The target is the flagellar protein FliS from Rhodobacterales.

Target sequence: MNYAFARDQYRKSKNAALSSLSDPHEMIGLTLKELSRSLNALQNDNVTEEQRNLHLSKGFTAVYILQTSLDFEKGFEIASNLFKIYEFVREQLQKTLKRDVTTNLAVCSGILDEIIDAWRNIK

Starting minibinder sequence: MISKEVKEALKALKKFMNGEGEDLPEKFKKYLKLGKDKVKKAIKKAEELEDKYEELKKTGLSNDEVLEKFNELQDKAKKNFDQ

Here is the predicted structure of the unmutated complex.
């Protein structure tokens, strides 16, 4: 009883501090890195079904964040190009879920490395 | 195999990032500031989708069925994002 109350108070205090200090550039950077980690993990043939589903879940989540964070009004050309790239990654995650032999996650990992490097350089 | 569209999008992205000598980092900083609340909203909605994916995986549906249902949820969430 007291344990559950204490845990809830800790989470509330921690969330308030994070929300007041969050930087969208860092949020997107973290999301890109998490997607890259999931893409790399899914390339390992020895992952358990539970680990595979975890990384698929995280991958789809990251793509959603990246696509819905795009601003087409202020950057239509870059937003459009990023959307197409993220859509390709989503398609490879879908193929992974279906165990489609045409899946190419290594290409996705290479693409993500380039985007991460570019994102880091724009500060 | 990378499609022609994806290769062209990557090339365009790299050209944009190189800026051809302009103040490109300032354009990205302005872009990021305008998207702050949007990014926070996207993260919150993504957590909801993650929960739905995990629930679908528990139902015993085939992978094809999970994908079909989850695609519908993702597409709806994207379409309704700005509402």
């Amino acid at each position: 009883m007291n344990y559950a109350f204490a845990r809830d108070q800790y989470r509330k205090s921690k969330n308030a501090a994070l929300s007041s200090l969050s930087d969208p550039h860092e949020m997107i950077g973290l999301t890109l890195k998490e997607l890259s980690r999931s893409l790399n993990a899914l390339q390992n043939d020895n992952v358990t079904e539970e680990q595979r589903n975890l990384h698929l879940s995280k991958g789809f989540t990251a793509v959603y964040i990246l696509q819905t964070s795009l601003d087409f009004e202020k950057g239509f050309e870059i937003a459009s190009n990023l959307f197409k790239i993220y859509e390709f990654v989503r398609e490879q995650l879908q193929k992974t879920l279906k165990r489609d032999v045409t899946t190419n996650l290594a290409v996705c990992s290479g693409i993500l490395d380039e985007i991460i490097d570019a994102w880091r350089n724009i500060k | 195999m990378i499609s022609k569209e994806v290769k062209e999008a990557l090339k365009a992205l790299k050209k944009f990032m190189n800026g051809e000598g302009e103040d490109l980092p300032e354009k990205f900083k302005k872009y990021l500031k305008l998207g702050k609340d949007k990014v926070k909203k996207a993260i919150k909605k993504a957590e909801e989708l993650e929960d739905k994916y995990e629930e679908l995986k528990k139902t015993g549906l085939s992978n094809d069925e999970v994908l079909e249902k989850f695609n519908e949820l993702q597409d709806k969430a994207k379409k309704n994002f700005d509402q």

The structures described here are computed, and every change in binding is a prediction rather than a measurement.

With the starting binder as the reference, what do Lys38Ile and Ala42Asn do? Predicted binding is reduced, so neither edit is kept. In the binder's second helix, Lys38 lies against target Ser69 and hydrogen-bonds to the Leu70 backbone, which an isoleucine side chain cannot do. Asn42 trades contact with target Ile65 for hydrogen bonds to Thr68, apparently without making up the difference.

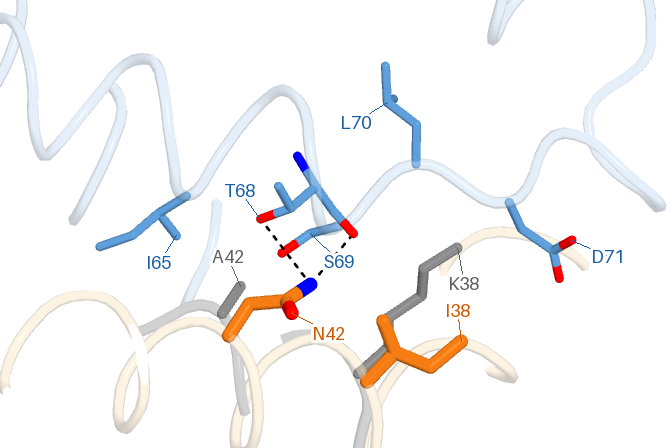
Ala42Asn and Lys38Ile, with old side chains in gray, new ones in orange, and target Ile65, Thr68, Ser69 and Leu70 in blue. These views use one predicted model apiece and draw its polar contacts as dashes; the discussion ignores those that don't recur across predictions.

What follows from Gln74Tyr, in the binder's third helix? The design is predicted to bind much more tightly and becomes the reference. Glutamine only grazes the target, whereas tyrosine rests against target Tyr64 and Arg90 and hydrogen-bonds to Gln67 and the Tyr64 backbone. A broad ring with a polar tip seems well suited to this mixed surface.

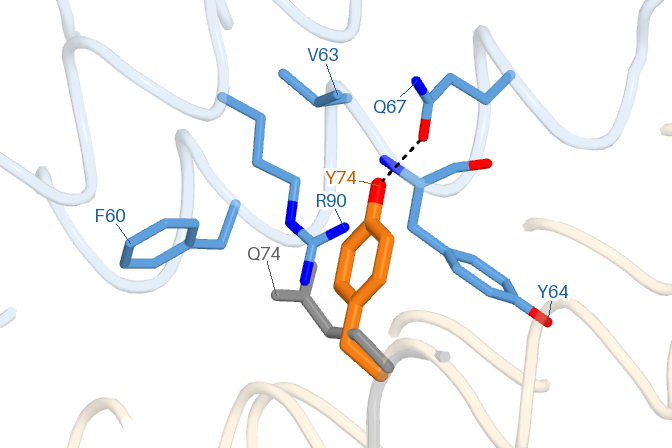
Gln74Tyr beside target Phe60, Tyr64, Gln67 and Arg90.

How do Phe16Tyr, Lys38Arg and Asn71Val fare together? They are computed to be unfavorable and are dropped. Tyr16 still touches target Ile78, and Arg38 adds a hydrogen bond to the backbone of target Thr68. Val71 meets target Phe60 but cannot supply asparagine's hydrogen bonds to Arg90 and Gln94, a plausible source of the loss.

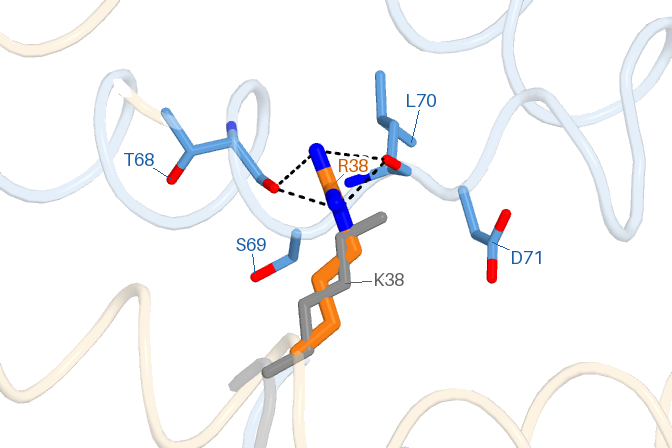
Lys38Arg beside target Thr68, Ser69, Leu70 and Asp71.

What is the effect of Leu13Phe with Lys36Gln? Predicted binding is essentially unchanged, and the reference stands. In the first helix, the larger Phe13 gains target Ile78 and Ala118 but loses Ile85, while Gln36 largely withdraws from target Ser22 and Pro24. The gains and losses may cancel.

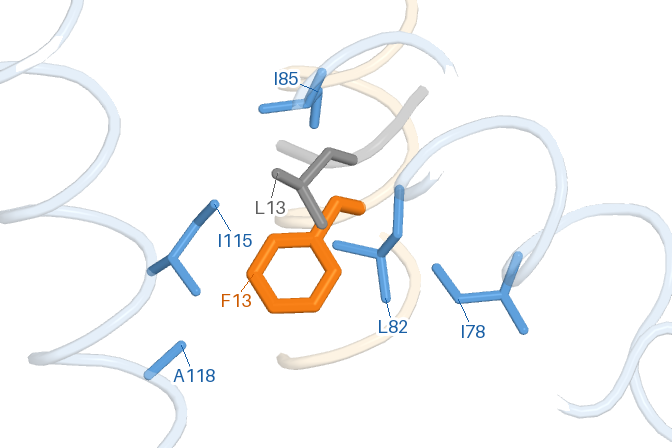
Leu13Phe among target Ile78, Leu82, Ile85, Ile115 and Ala118.

What happens in a trial of Gly35Ile, Asn63Asp and Tyr74Thr? The set is predicted to destabilize the complex and is discarded. Thr74 still touches target Tyr64 but seems too short for tyrosine's hydrogen bonds. Asp63, lacking a side-chain donor, loses the bond to the backbone of target Leu97, and Ile35 makes only glancing contact.

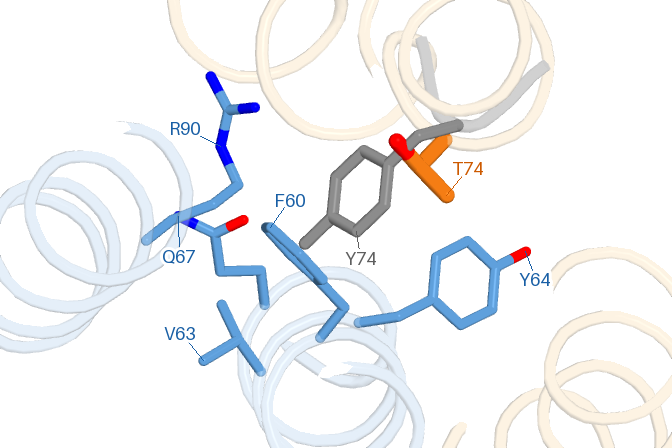
Tyr74Thr near target Tyr64, Gln67 and Arg90.

How does the binder respond to Ala9Gly, Ala46Leu and Asp75Tyr? Predicted binding is greatly reduced, and the edits are rejected. No reliable arrangement of the complex emerges, so only the old contacts offer clues. Ala9 nestles against target Asn81, Lys84 and Ile85, Ala46 against target Thr61 and Ile65, and Asp75 pairs with target Arg90. Glycine could loosen the helix, leucine could crowd the interface, and tyrosine removes the charge.

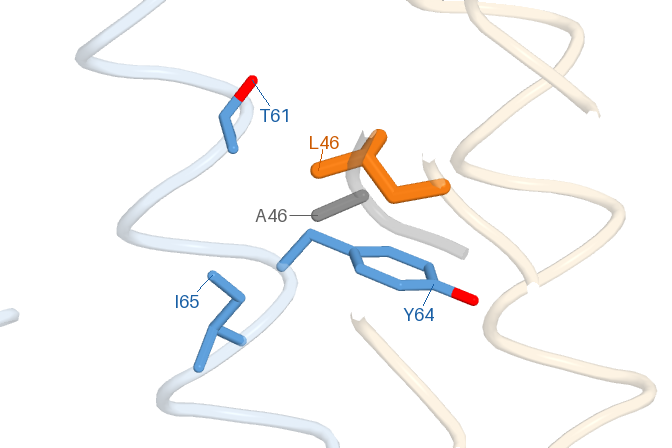
Ala46Leu with target Thr61, Tyr64 and Ile65.

What about Tyr31Ile, Glu50Asp and Leu67Tyr? This variant is predicted to bind more weakly and is set aside. Ile31 stays near target Gly75 but loses a backbone hydrogen bond to it. The shorter Asp50 exchanges a salt bridge with target Lys58 for a hydrogen bond to Ser57, and Tyr67 gives up target Leu97. Any of these could contribute.

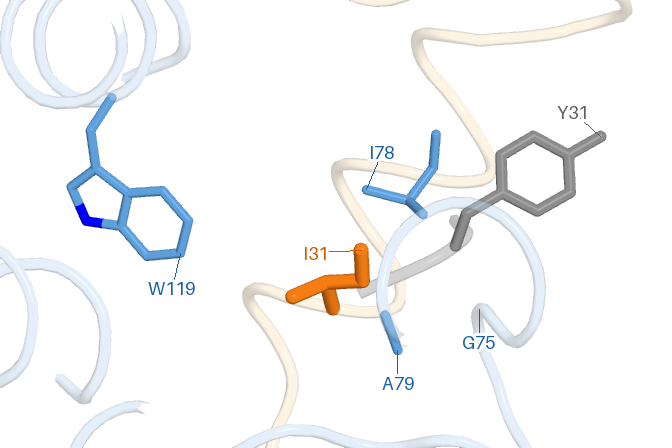
Tyr31Ile near target Gly75 and Ile78, with the old binder overlaid on the new pose.

Where do Lys38Gln and Tyr74Leu lead? The pair is computed to be unfavorable, leaving the reference in place. Gln38 makes no lasting contact, and Leu74 settles against target Phe60 without tyrosine's bonds to Tyr64 and Gln67. Both sites lose hydrogen bonds, for which nonpolar contact appears insufficient compensation.

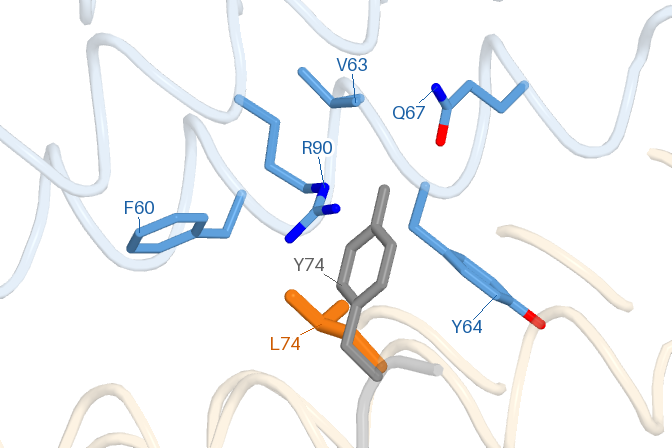
Tyr74Leu beside target Phe60, Tyr64 and Gln67.

What do Pro25Leu and Leu32Ile do in the second helix? They leave predicted binding about the same and are not carried forward. Leu25 gains contact with target Ile122, while Ile32 meets target Phe72 in place of Ile78, Ala79 and Leu82. This region seems to tolerate more than one hydrophobic arrangement.

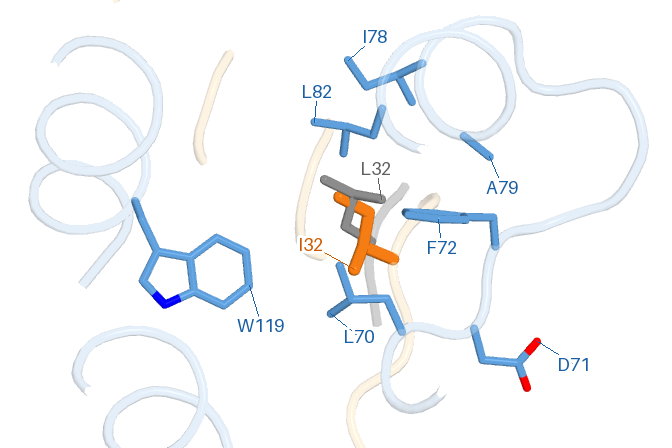
Leu32Ile among target Phe72, Ile78, Ala79 and Leu82.

How does Phe16Tyr combine with Tyr53Leu? Predicted binding is reduced, and the reference is retained. The new hydroxyl of Tyr16 bonds to target Glu77, but Leu53 keeps only target Phe60 and loses Ser57. The smaller side chain at 53 is the likelier cause, though this trial does not isolate it.

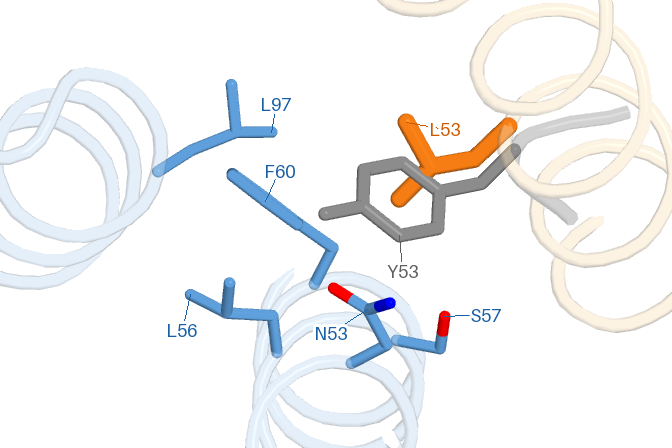
Tyr53Leu near target Ser57 and Phe60.

What results from Lys38Arg, Tyr53Leu and Tyr74Lys? They are predicted to destabilize the complex severely and are dropped. Arg38 bonds only to the backbone of target Thr68, and Leu53 has no consistent partner. Lys74 touches target Tyr64 without tyrosine's hydrogen bonds, and its positive charge may sit poorly near target Arg90.

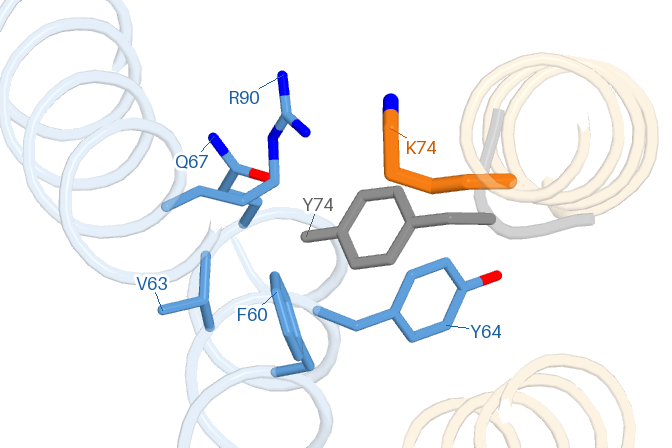
Tyr74Lys with target Tyr64, Gln67 and Arg90.

How do Glu5Asp, Phe70Met and Ala77Ile compare with the reference? The variant is predicted to bind more weakly and is not kept. Asp5 loses the salt bridge to target Lys84, presumably for lack of reach, and Met70 loses the ring's contact with target Phe60. Ile77 preserves alanine's contacts with target Tyr64, so suspicion falls mainly on the other two edits.

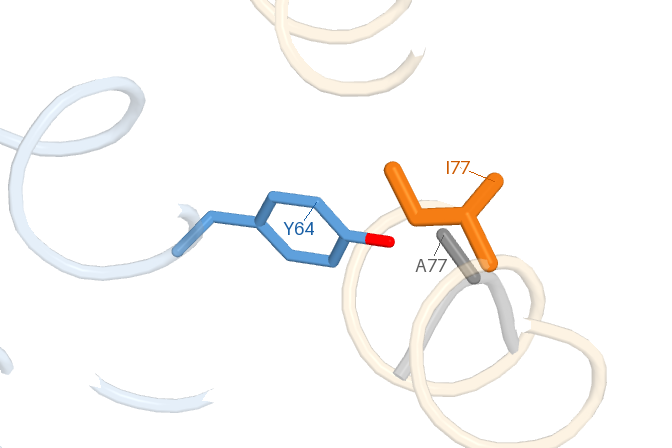
Ala77Ile beside target Tyr64.

What comes of Pro25Lys, Gly35Ile and Lys38Arg, all in the second helix? Predicted binding is improved, and all three enter the reference. Arginine, with several hydrogen-bond donors, engages the target backbone at both Thr68 and Leu70, where lysine bonds only to Leu70. Lys25 and Ile35 merely brush the target, though replacing proline and glycine may steady the helix. Arg38 and Ile35 also occur in unfavorable sets, and no single edit can take the credit.

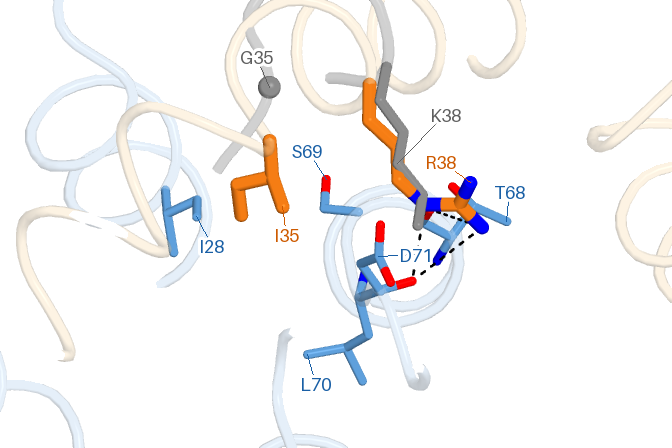
Lys38Arg and Gly35Ile near target Ile28, Thr68, Ser69 and Leu70.

What does the charge reversal Lys40Glu do? Predicted binding is about unchanged, so Lys40 stays. Both side chains lie against target Met27, suggesting that this contact uses their carbon chains and depends little on charge.

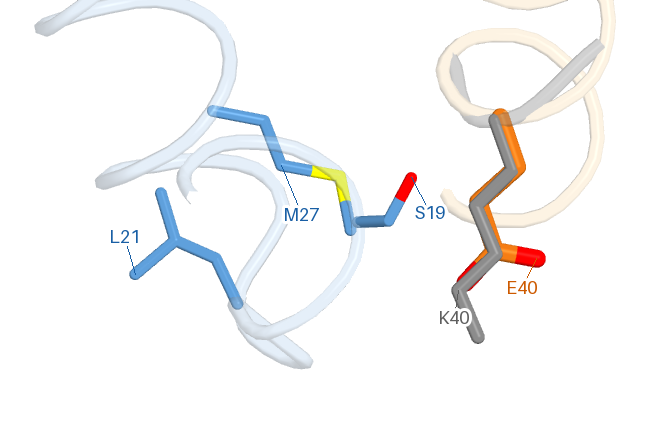
Lys40Glu with target Ser19, Leu21 and Met27.

What is the outcome of Lys36Arg with Phe81Tyr? These edits are computed to be unfavorable and are discarded. Arg36 keeps target Pro24 but loses Ser22, while Tyr81 touches target Thr68 as phenylalanine does, with no bond for its hydroxyl. Binder Glu54 also loses a hydrogen bond to target Ser57, but these small changes reveal no clear cause.

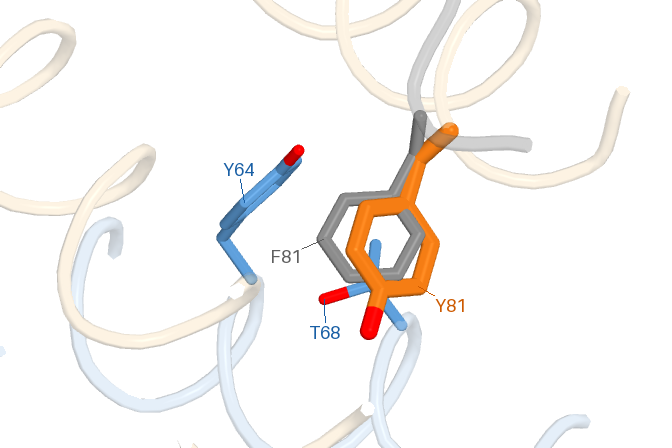
Phe81Tyr beside target Tyr64 and Thr68.

How do Ile35Gln, Ala46Leu and Asn63Leu fare? The design is predicted to bind far more weakly, and the reference holds. Gln35 remains peripheral, and Leu63 forfeits the hydrogen bond to the backbone of target Leu97. Leu46 adds target Thr61 to its contacts with Tyr64 and Ile65, yet binder Ala42 loses target Ile65. Both trials containing Leu46 fare badly, hinting that its bulk pushes the helices apart.

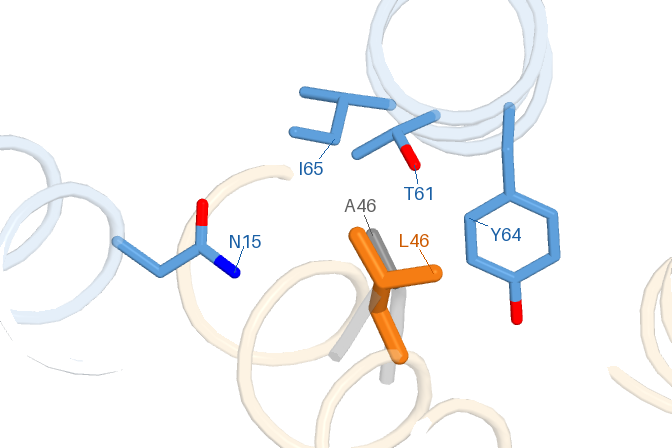
Ala46Leu among target Asn15, Thr61, Tyr64 and Ile65.

What about Lys76Glu, in the third helix? The edit is computed to be roughly neutral and is not adopted. Neither side chain makes sustained contact with the target, which probably explains why the charge matters so little.

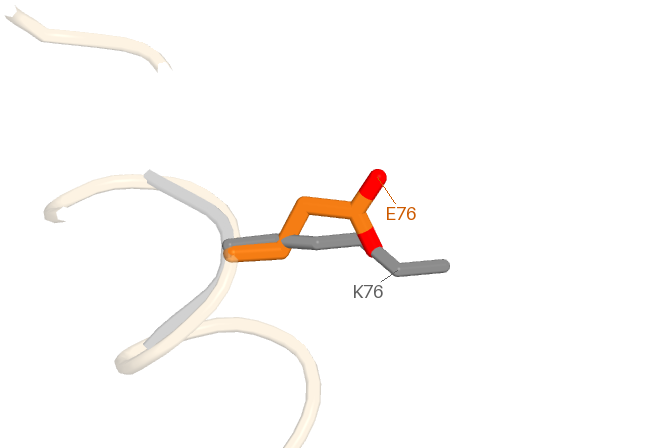
Lys76Glu, with no target residue close enough to be drawn.

What happens when Phe16Tyr accompanies Tyr74Gln? The pair is predicted to stabilize the complex and gives the new reference. Tyr16 keeps target Ile78 and adds a hydrogen bond to Glu77. Gln74 gives up tyrosine's bonds but now lies against target Phe60 and Tyr64 and bonds to the Phe60 backbone, unlike in the starting design. The earlier advantage of Tyr74 may thus depend on its surroundings, or Tyr16 may outweigh its loss, although Tyr16 also appears in two unfavorable sets.

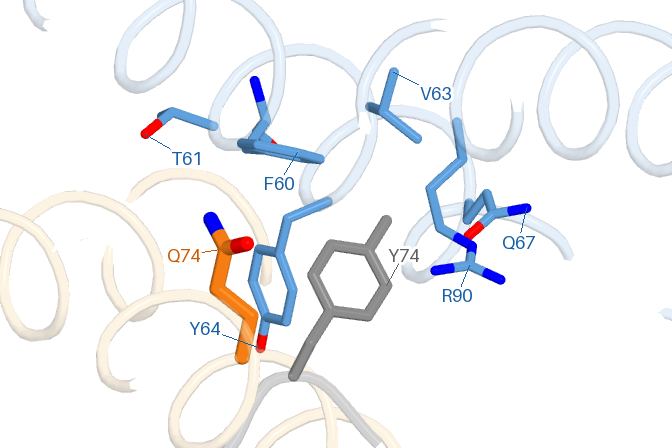
Tyr74Gln near target Phe60, Tyr64, Gln67 and Arg90.

What do Glu5Gln, Lys25Ser and Ala42Gln do together? Predicted binding is reduced, and none is kept. Neutral Gln5 loses the salt bridge to target Lys84. Short Ser25 loses the hold that Lys25 now has on target Asn121 and Ile122. Gln42 adds hydrogen bonds to target Tyr64 and Thr68, but as with Asn42, the new bonds bring no net gain.

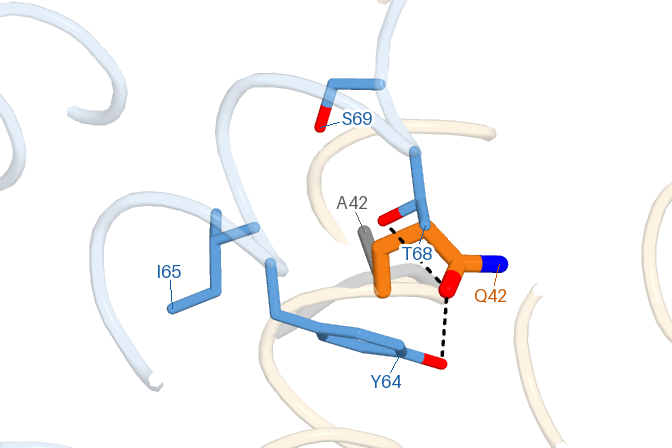
Ala42Gln beside target Tyr64, Ile65 and Thr68.

The best design overall carries Phe16Tyr, Pro25Lys, Gly35Ile and Lys38Arg, with position 74 back at glutamine. It is predicted to bind much more tightly than the start, through a confidently modelled interface.

Final sequence: MISKEVKEALKALKKYMNGEGEDLKEKFKKYLKLIKDRVKKAIKKAEELEDKYEELKKTGLSNDEVLEKFNELQDKAKKNFDQ

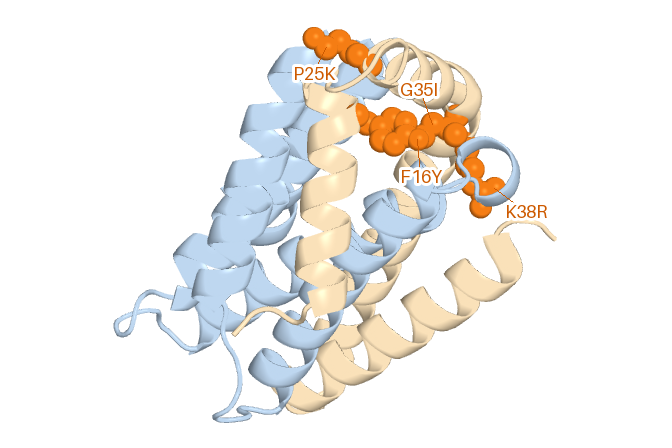
The whole final complex, with the target in pale blue, the binder in pale orange and side chains that differ from the start as orange spheres.

The predictions favor a nonpolar face on the first helix, where binder Val6, Leu10, Leu13 and Met17 cover target Phe88, Ile111, Leu82 and Ile115. Polar side chains with enough reach flank it: Glu5 for target Lys84, Lys14 for target Glu114 and Tyr16 for target Glu77. In the second helix, they favor a long donor such as Arg38 for the target backbone at Thr68 and Leu70, alanines at 42 and 46, and tyrosine at 53. In the third, they favor keeping Phe70 and Asn71, with tyrosine or, depending on context, glutamine at 74 to combine packing and hydrogen bonding near target Tyr64.

The predictions disfavor bulk at binder positions 42 and especially 46, shortening or neutralizing Glu5, isoleucine or glutamine at 38, leucine at 53, and threonine, leucine or lysine at 74. These cautions all come from grouped edits, so each remains an inference about its own position.